# Designing a nanobody against an ArsR-family regulator

The target was a bacterial transcriptional regulator of the ArsR family.

Target sequence: MPKTKPIDVCQVRCFNTDLVAQVRDALPDDEAFEIAQTLFTALADKSRLKILHALKDAQELCVCDIAAVLGVQISAASHHLRKLRDLKLLKYRNDGKLVYYSLRDEFVSQVLSHVFTKHD

Starting nanobody, numbered sequentially along the chain: QVQLVESGGGLVQAGGSLRLSCAASGSIFGSILMGWYRQAPGKQRELVATILGSWGEKYADSVKGRFTISRDNAKNTVYLQMNSLKPEDTAVYYCRHVTLVGLVLVYYWGQGTQVTVSS

Co-folded model of the target and the binder:
């Protein structure tokens, strides 16, 4: 009786040295991966996703309104907003004593539309 | 056209201090990551320090506790405070800005400023 072997594991060492070198040499710098990792870490948060969604379609909200939407303290909303701003996902403006946030560009809004507008 | 201008380099005795600065000119829309790299003669360019806003700072092990990176977002400028300088810190120091345009990373390098630490 033949023994069962995993089919998702190489049965011999297979190592295309030239292809491996080409792929390795084509990798971006570590900073590119660090920035990408941080960007996805920022998006892997329910509160921050809610903020981004709330600001879709050229919406602009002040920090107090964002805190109310999330059901959190203003300081917690400010923390999330600063994290997103520092990654250039948001922009802000001051209007007297109020700080208003919006999506930095239409590209961010378009990406969110692909994630959240899925229908039959 | 984008141009990065380093300043603050020079000759200093061991144990001394220098403060490097790097301002971006032209149409950079705010850098996401700013940093300093250095290259000594005959060696590869190495990371010194980076700053990514409220997401944190990184330092090479050889400079931890001696160097401090900071940034001024309004001026789109990055700084490197170098204290307790050693002869092995002698190198050309390069400023780096990285910006994000539609999920595409755009990299900018300065021309470099010489730092020489005499024993």

All structures and binding changes described here were computed predictions, not measurements.

## Variant 1

The first variant combined Lys58→Asp in the binder's CDR2 with Leu103→Ile in CDR3. Lys58 had formed a salt bridge with target Glu34, and Leu103 had rested against target Phe107. With these mutations, predicted affinity slipped, and no reliable pose emerged. Putting a carboxylate opposite Glu34 plausibly turned attraction into repulsion, although the isoleucine may also have contributed.

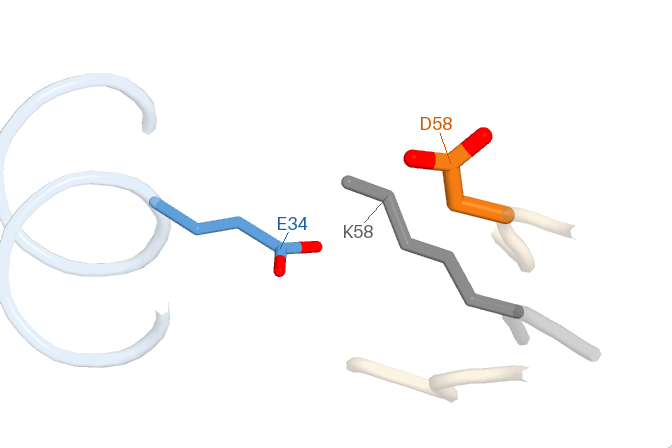
Lys58→Asp beside target Glu34, with the old side chain in gray, the new one in orange and the target's residues in blue. Throughout, dashed lines are the polar contacts of just the one model drawn; some don't hold up in repeat predictions, and the text doesn't count them.

## Variant 2

Ile32→Ala in CDR1 was paired with Ser54→Tyr in CDR2. Ile32 had lain against target Ile35 and Leu87, while Ser54 hydrogen-bonded to target Lys83 and Asp86. Binding was predicted to be poorer, and the complex could not be modelled with confidence. Alanine probably left a hydrophobic gap, and tyrosine may have been too bulky for the serine's polar niche.

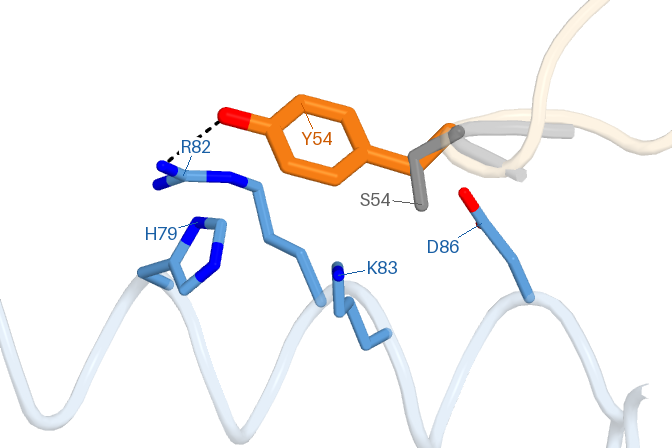
Ser54→Tyr with target His79, Arg82, Lys83 and Asp86.

## Variant 3

Ser54→Asp came with Trp55→Gly. Next to the hydrogen-bonding serine, Trp55 had covered target Thr38, Thr41, Ala42, Lys83 and Leu87 and bonded to the Lys83 backbone. The pair sharply reduced predicted binding relative to the parent sequence, leaving no dependable pose. Either mutation could explain this, since one removed a broad aromatic surface and the other put negative charge beside target Asp86.

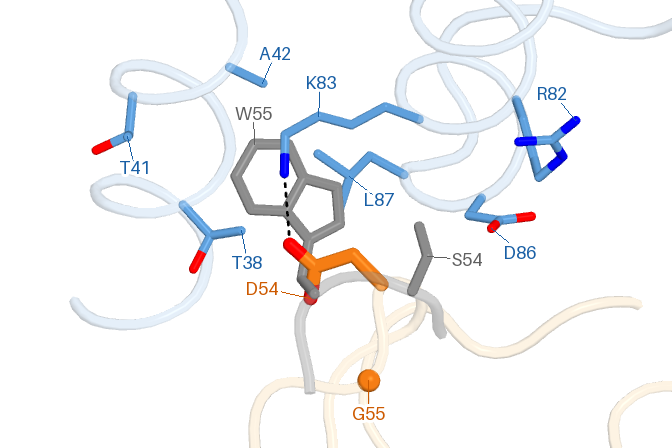
Trp55→Gly and Ser54→Asp among target residues including Thr38, Lys83, Asp86 and Leu87.

## Variant 4

Phe29→Asp replaced a CDR1 ring that had only grazed target Arg104. This binder was expected to bind more avidly than the parent sequence, and the mutation was carried forward. The new aspartate formed a salt bridge with Arg104 and a backbone hydrogen bond to target Lys88. Binder Ile32 also reached Lys88, although binder Lys58 lost its salt bridge. An acid probably suited this basic patch better than an underused hydrophobic ring.

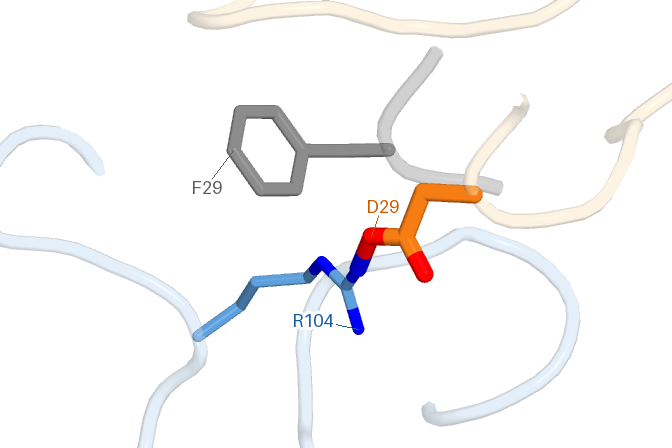
Phe29→Asp beside target Arg104.

## Variant 5

Ile32→Arg and Trp55→Tyr altered two binder residues that shared target Leu87, with Ile32 also touching target Ile35 and Lys88. They left the modelled hold on the target far looser, with no trustworthy pose. Arginine would have brought charge onto a hydrophobic patch next to a lysine, and tyrosine may not have reproduced the indole's coverage or hydrogen bond.

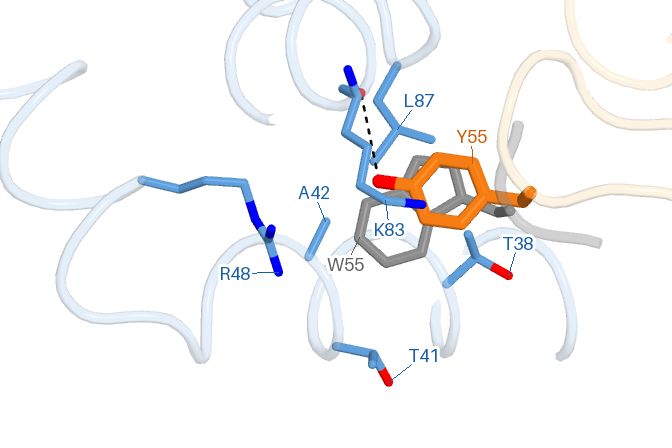
Trp55→Tyr with target Thr38, Thr41, Ala42, Arg48, Lys83 and Leu87.

## Variant 6

Leu52→Asn and Gly53→Lys changed neighbours in CDR2. Leu52 had sat on target Ile35 and Thr38, and Gly53 had just brushed target Asp86. Computed affinity fell steeply, and the binder found no convincing placement. Asparagine was probably a poor match for the nonpolar surface, and a lysine may have crowded the loop despite the acid nearby.

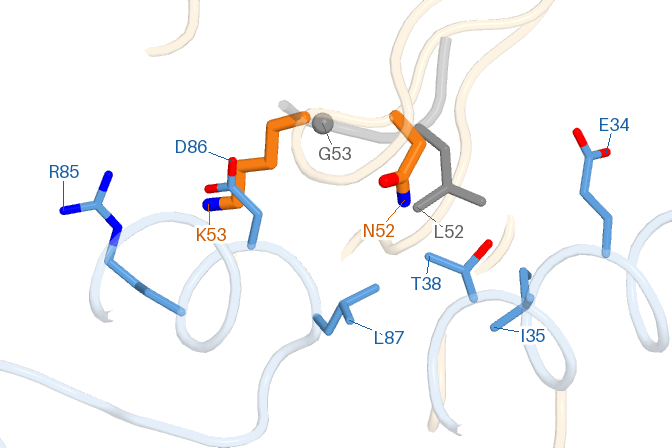
Leu52→Asn and Gly53→Lys, laid onto the parent's pose, near target Ile35, Thr38, Asp86 and Leu87.

## Variant 7

Gly30→Lys was combined with Leu52→Pro. Gly30 had made glancing contact with target Lys88, and Leu52 still lay on target Ile35 and Thr38. Binding was predicted to be much poorer, and the pose was uncertain. Proline could have distorted CDR2 while giving up the leucine's reach, and the new lysine may have repelled Lys88.

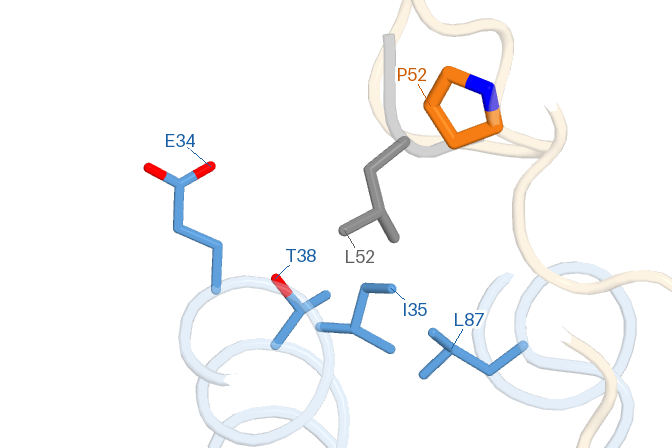
Leu52→Pro with target Glu34, Ile35, Thr38 and Leu87.

## Variant 8

Gly56→Lys in CDR2 accompanied Val98→Ile in CDR3. Gly56 had had no consistent partner, whereas Val98 touched target Ile35. Together they improved predicted binding, and both entered the parent sequence.

Lys56 formed a salt bridge with target Glu34 and a hydrogen bond to target Thr38, while Ile98 reached target Glu31 as well as Ile35. Elsewhere, binder Asp29 and Ser54 each gave up a backbone hydrogen bond, and binder Arg71 came near the like charge of target Lys88. Added charge pairing and fuller packing apparently outweighed these costs, though neither mutation was tested alone.

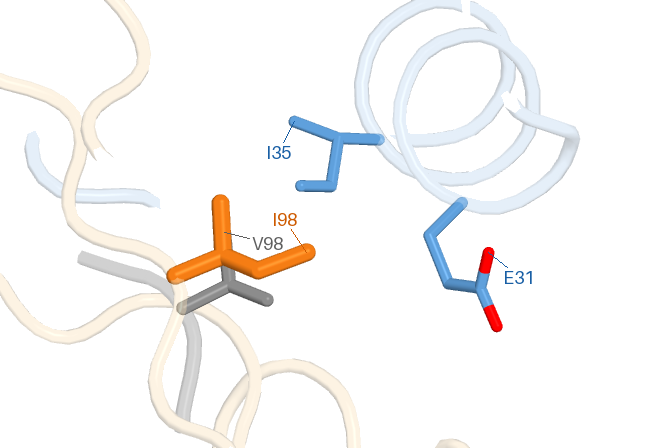
Val98→Ile against target Glu31 and Ile35.

## Variant 9

Glu57→Ile changed a CDR2 residue with no stable target contact. The binder was expected to bind about as avidly as the parent sequence, which was retained. Isoleucine found no partner either, and binder Ser54 lost its backbone hydrogen bond to target Asp86. Position 57 probably lay too far from the target for its chemistry to matter much.

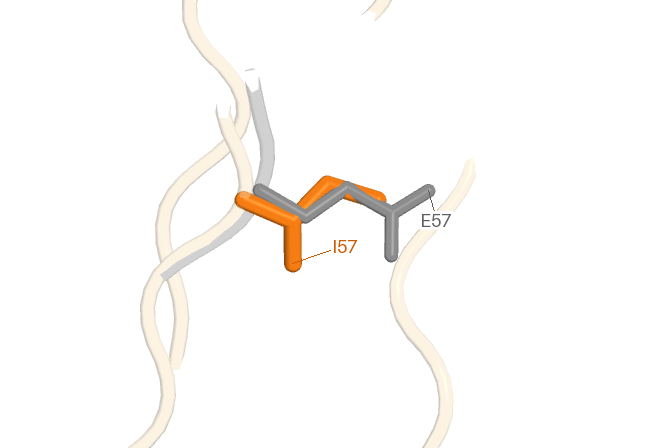
Glu57→Ile, with no target residue close enough to be drawn.

## Variant 10

Asp29→Leu and Gly53→Arg replaced the binder's salt-bridge partner for target Arg104 and the glycine skirting target Asp86. They left the predicted grip far weaker, without a credible pose. Leucine removed the charge facing the basic patch, and arginine, like the earlier lysine, may have been too large for position 53.

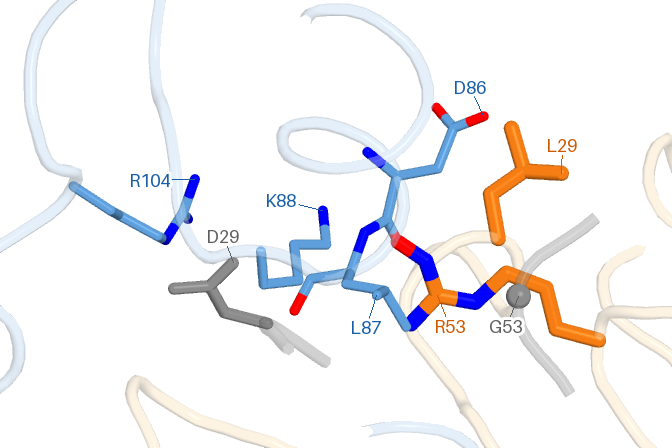
Gly53→Arg and Asp29→Leu with target Asp86, Leu87, Lys88 and Arg104.

## Variant 11

Ser31→Tyr altered a CDR1 residue that had made a backbone hydrogen bond to target Lys88. Predicted affinity was essentially preserved, and the parent sequence stayed. The tyrosine only skimmed target Asp86. Binder Asp29 and Gly30 took over the backbone bonding to Lys88, while binder Lys56 lost its bond to target Thr38. The loop seemed to trade contacts without net benefit.

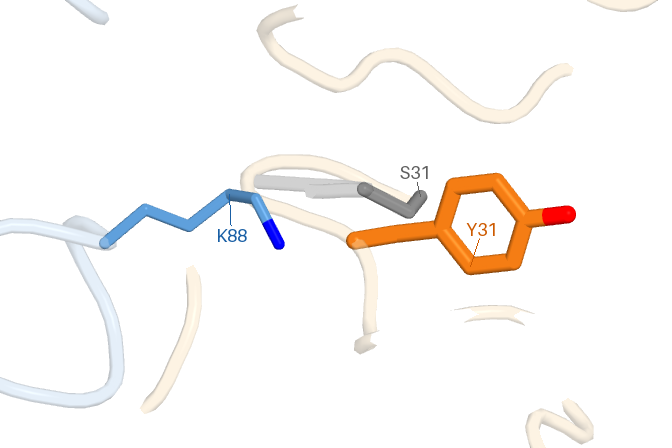
Ser31→Tyr near target Lys88.

## Variant 12

Asp29→Glu lengthened the binder's acid paired with target Arg104. Binding was predicted to be comparable, so the aspartate was kept. Glutamate made only marginal contact with Arg104, and binder Ser54 lost its backbone bond to target Asp86. This suggested that negative charge near the basic patch mattered more than a precisely formed salt bridge.

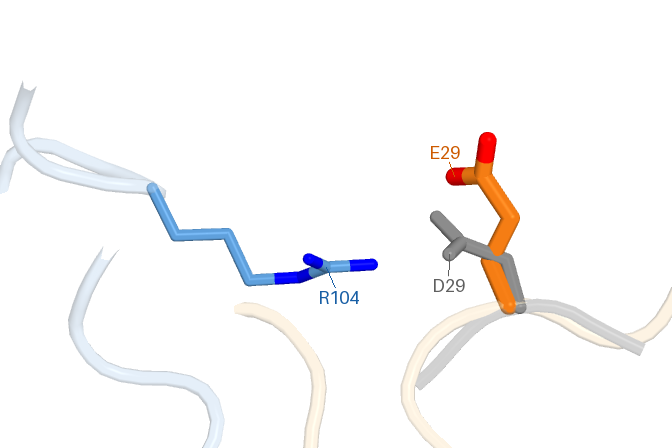
Asp29→Glu beside target Arg104.

## Variant 13

Gly53→Asn was paired with Leu103→Trp. The glycine had lightly touched target Asp86, and the leucine had leaned on target Phe107. The combination reduced predicted binding relative to the parent sequence.

Trp103 nevertheless spread across target Leu39, Phe40, Leu43, Leu89, Phe107 and Val108. Asn53 bonded to the Asp86 backbone, but binder Ser54 lost its hydrogen bonds to that residue. Disturbing CDR2 may have cost more than the tryptophan supplied, although the large ring could itself have been a strained fit.

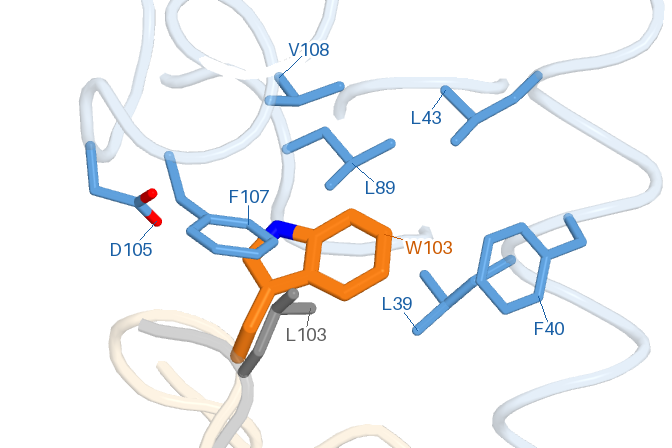
Leu103→Trp among target residues including Leu39, Phe40, Leu43, Leu89 and Phe107.

## Variant 14

Leu103→Arg and Tyr107→Ser both lay in the binder's CDR3. Leu103 had contacted target Phe107, and binder Tyr107 had touched and hydrogen-bonded to target Asp29. This variant was expected to bind more avidly, and it became the parent sequence.

Arg103 stayed against Phe107 and added a salt bridge to target Asp105, while Ser107 made no lasting contact. Binder Gly30 and Leu100 engaged target Lys88, and binder Arg71 no longer sat close to it. Arginine plausibly suited this spot because its aliphatic stem could meet the ring while its tip reached the acid, but the serine's share remained unresolved.

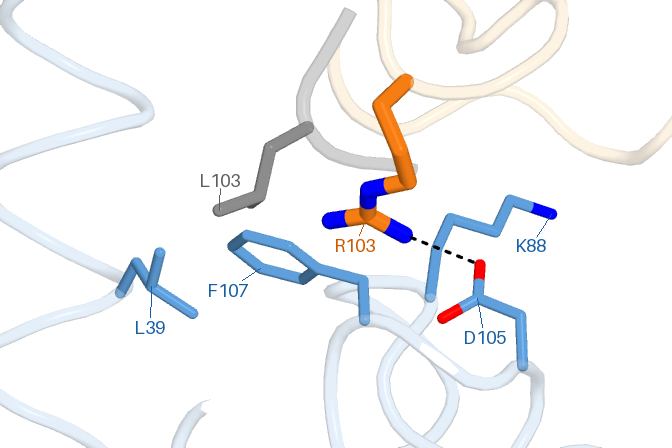
Leu103→Arg with target Leu39, Lys88, Asp105 and Phe107.

## Variant 15

Ser54→Pro came with Leu105→Ser. Ser54 had hydrogen-bonded to target Lys83 and Asp86, and Leu105, in CDR3, had covered target Ala32 and Ile35. The mutations left the computed hold much looser. Pro54 merely rested on Asp86, having neither a hydroxyl nor a backbone NH to donate, and Ser105 lost touch with the target. The variant probably suffered from giving up both a polar anchor and part of the cover over Ile35.

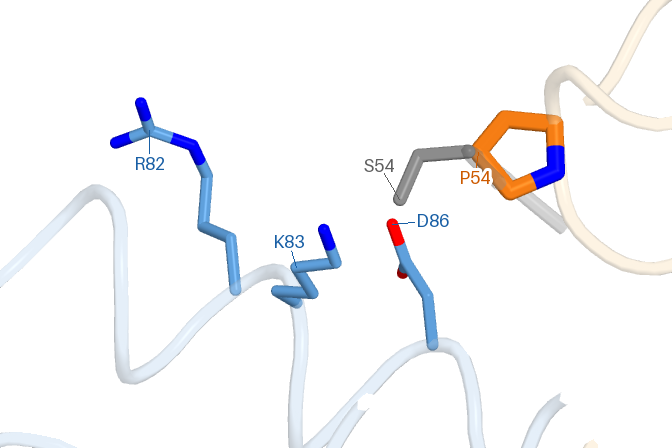
Ser54→Pro with target Arg82, Lys83 and Asp86.

## Variant 16

Ile32→Ala was now combined with Leu52→Tyr. Both original side chains had touched target Ile35, with Ile32 also meeting target Lys88, and Leu52 target Glu34 and Thr38. Predicted affinity dropped heavily, and no well-defined pose remained. Shrinking one side chain and enlarging the other likely spoiled the fit around Ile35.

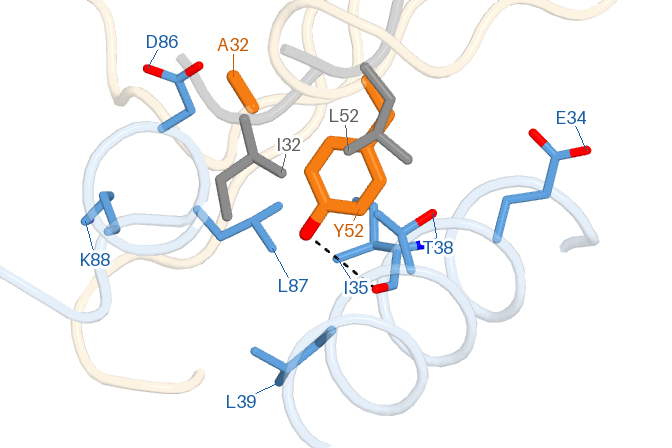
Leu52→Tyr and Ile32→Ala among target residues including Glu34, Ile35, Thr38 and Lys88.

## Variant 17

Leu52→Ile was paired with Arg96→Thr. Leu52 had lain along target Glu34, Ile35 and Thr38, and Arg96, in CDR3, had formed salt bridges with target Asp29 and Glu31. Binding was predicted to be poorer. Ile52 kept the leucine's partners, whereas Thr96 reached neither acid. The lost charge pairing was the likelier cause, though the mutations were not separated.

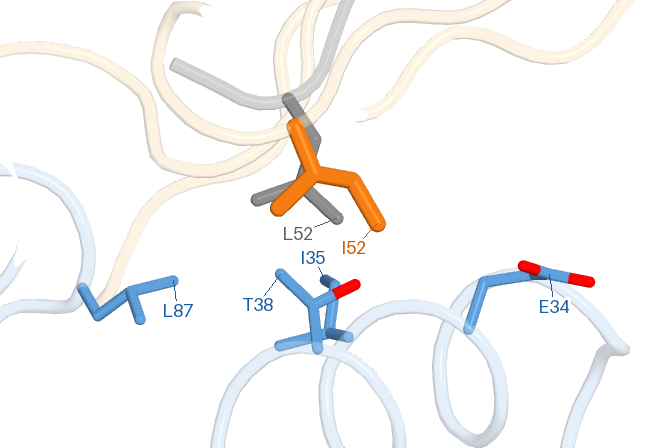
Leu52→Ile with target Glu34, Ile35, Thr38 and Leu87.

## The final design and what the target favors

Variant 14 was the best overall, carrying Phe29→Asp, Gly56→Lys, Val98→Ile, Leu103→Arg and Tyr107→Ser. It was predicted to bind far better than the starting nanobody, with moderate confidence in the modelled interface.

Final sequence: QVQLVESGGGLVQAGGSLRLSCAASGSIDGSILMGWYRQAPGKQRELVATILGSWKEKYADSVKGRFTISRDNAKNTVYLQMNSLKPEDTAVYYCRHITLVGRVLVSYWGQGTQVTVSS

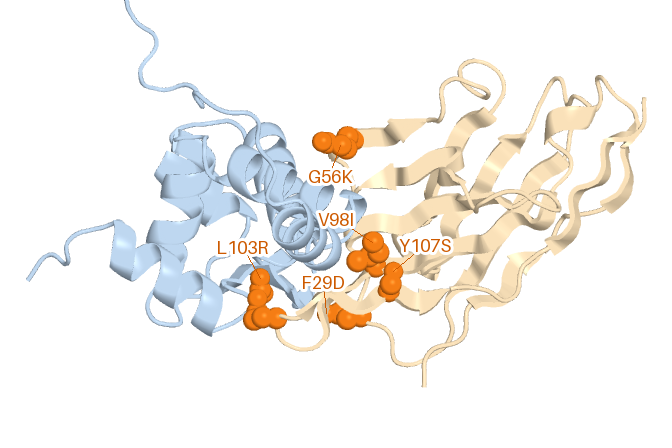
The final complex, with the target in pale blue, the binder in pale orange and the side chains that differ from the start as orange spheres.

The predictions favored a hydrophobic centre ringed by matched charges. Binder Ile32, Leu33, Leu52, Ile98 and Leu105 surrounded target Ile35 with medium-sized aliphatic side chains. Beside them, binder Trp55 supplied a large aromatic surface against target Thr38, Ala42, Lys83 and Leu87, and the small, polar Ser54 hydrogen-bonded to Lys83 and Asp86.

At the rim, the target's acidic stretch of Asp29, Asp30, Glu31 and Glu34 favored basic partners, provided by binder Lys56, Lys58 and Arg96, with framework Tyr37 adding a hydrogen bond to Glu31. Binder Arg103 suited the junction of target Asp105 and Phe107. Near target Arg104 and Lys88 the preference reversed, and either acid served at binder position 29, the only site where a lone mutation improved predicted binding.

Because the unfavorable variants all carried paired mutations, the cautions are less certain. The predictions argued against shrinking, enlarging or adding polarity to the aliphatic cluster at binder positions 32, 52 and 105, replacing Gly53, Ser54 or Trp55, removing the charge of Arg96, and placing like charges opposite target Glu34 or Lys88.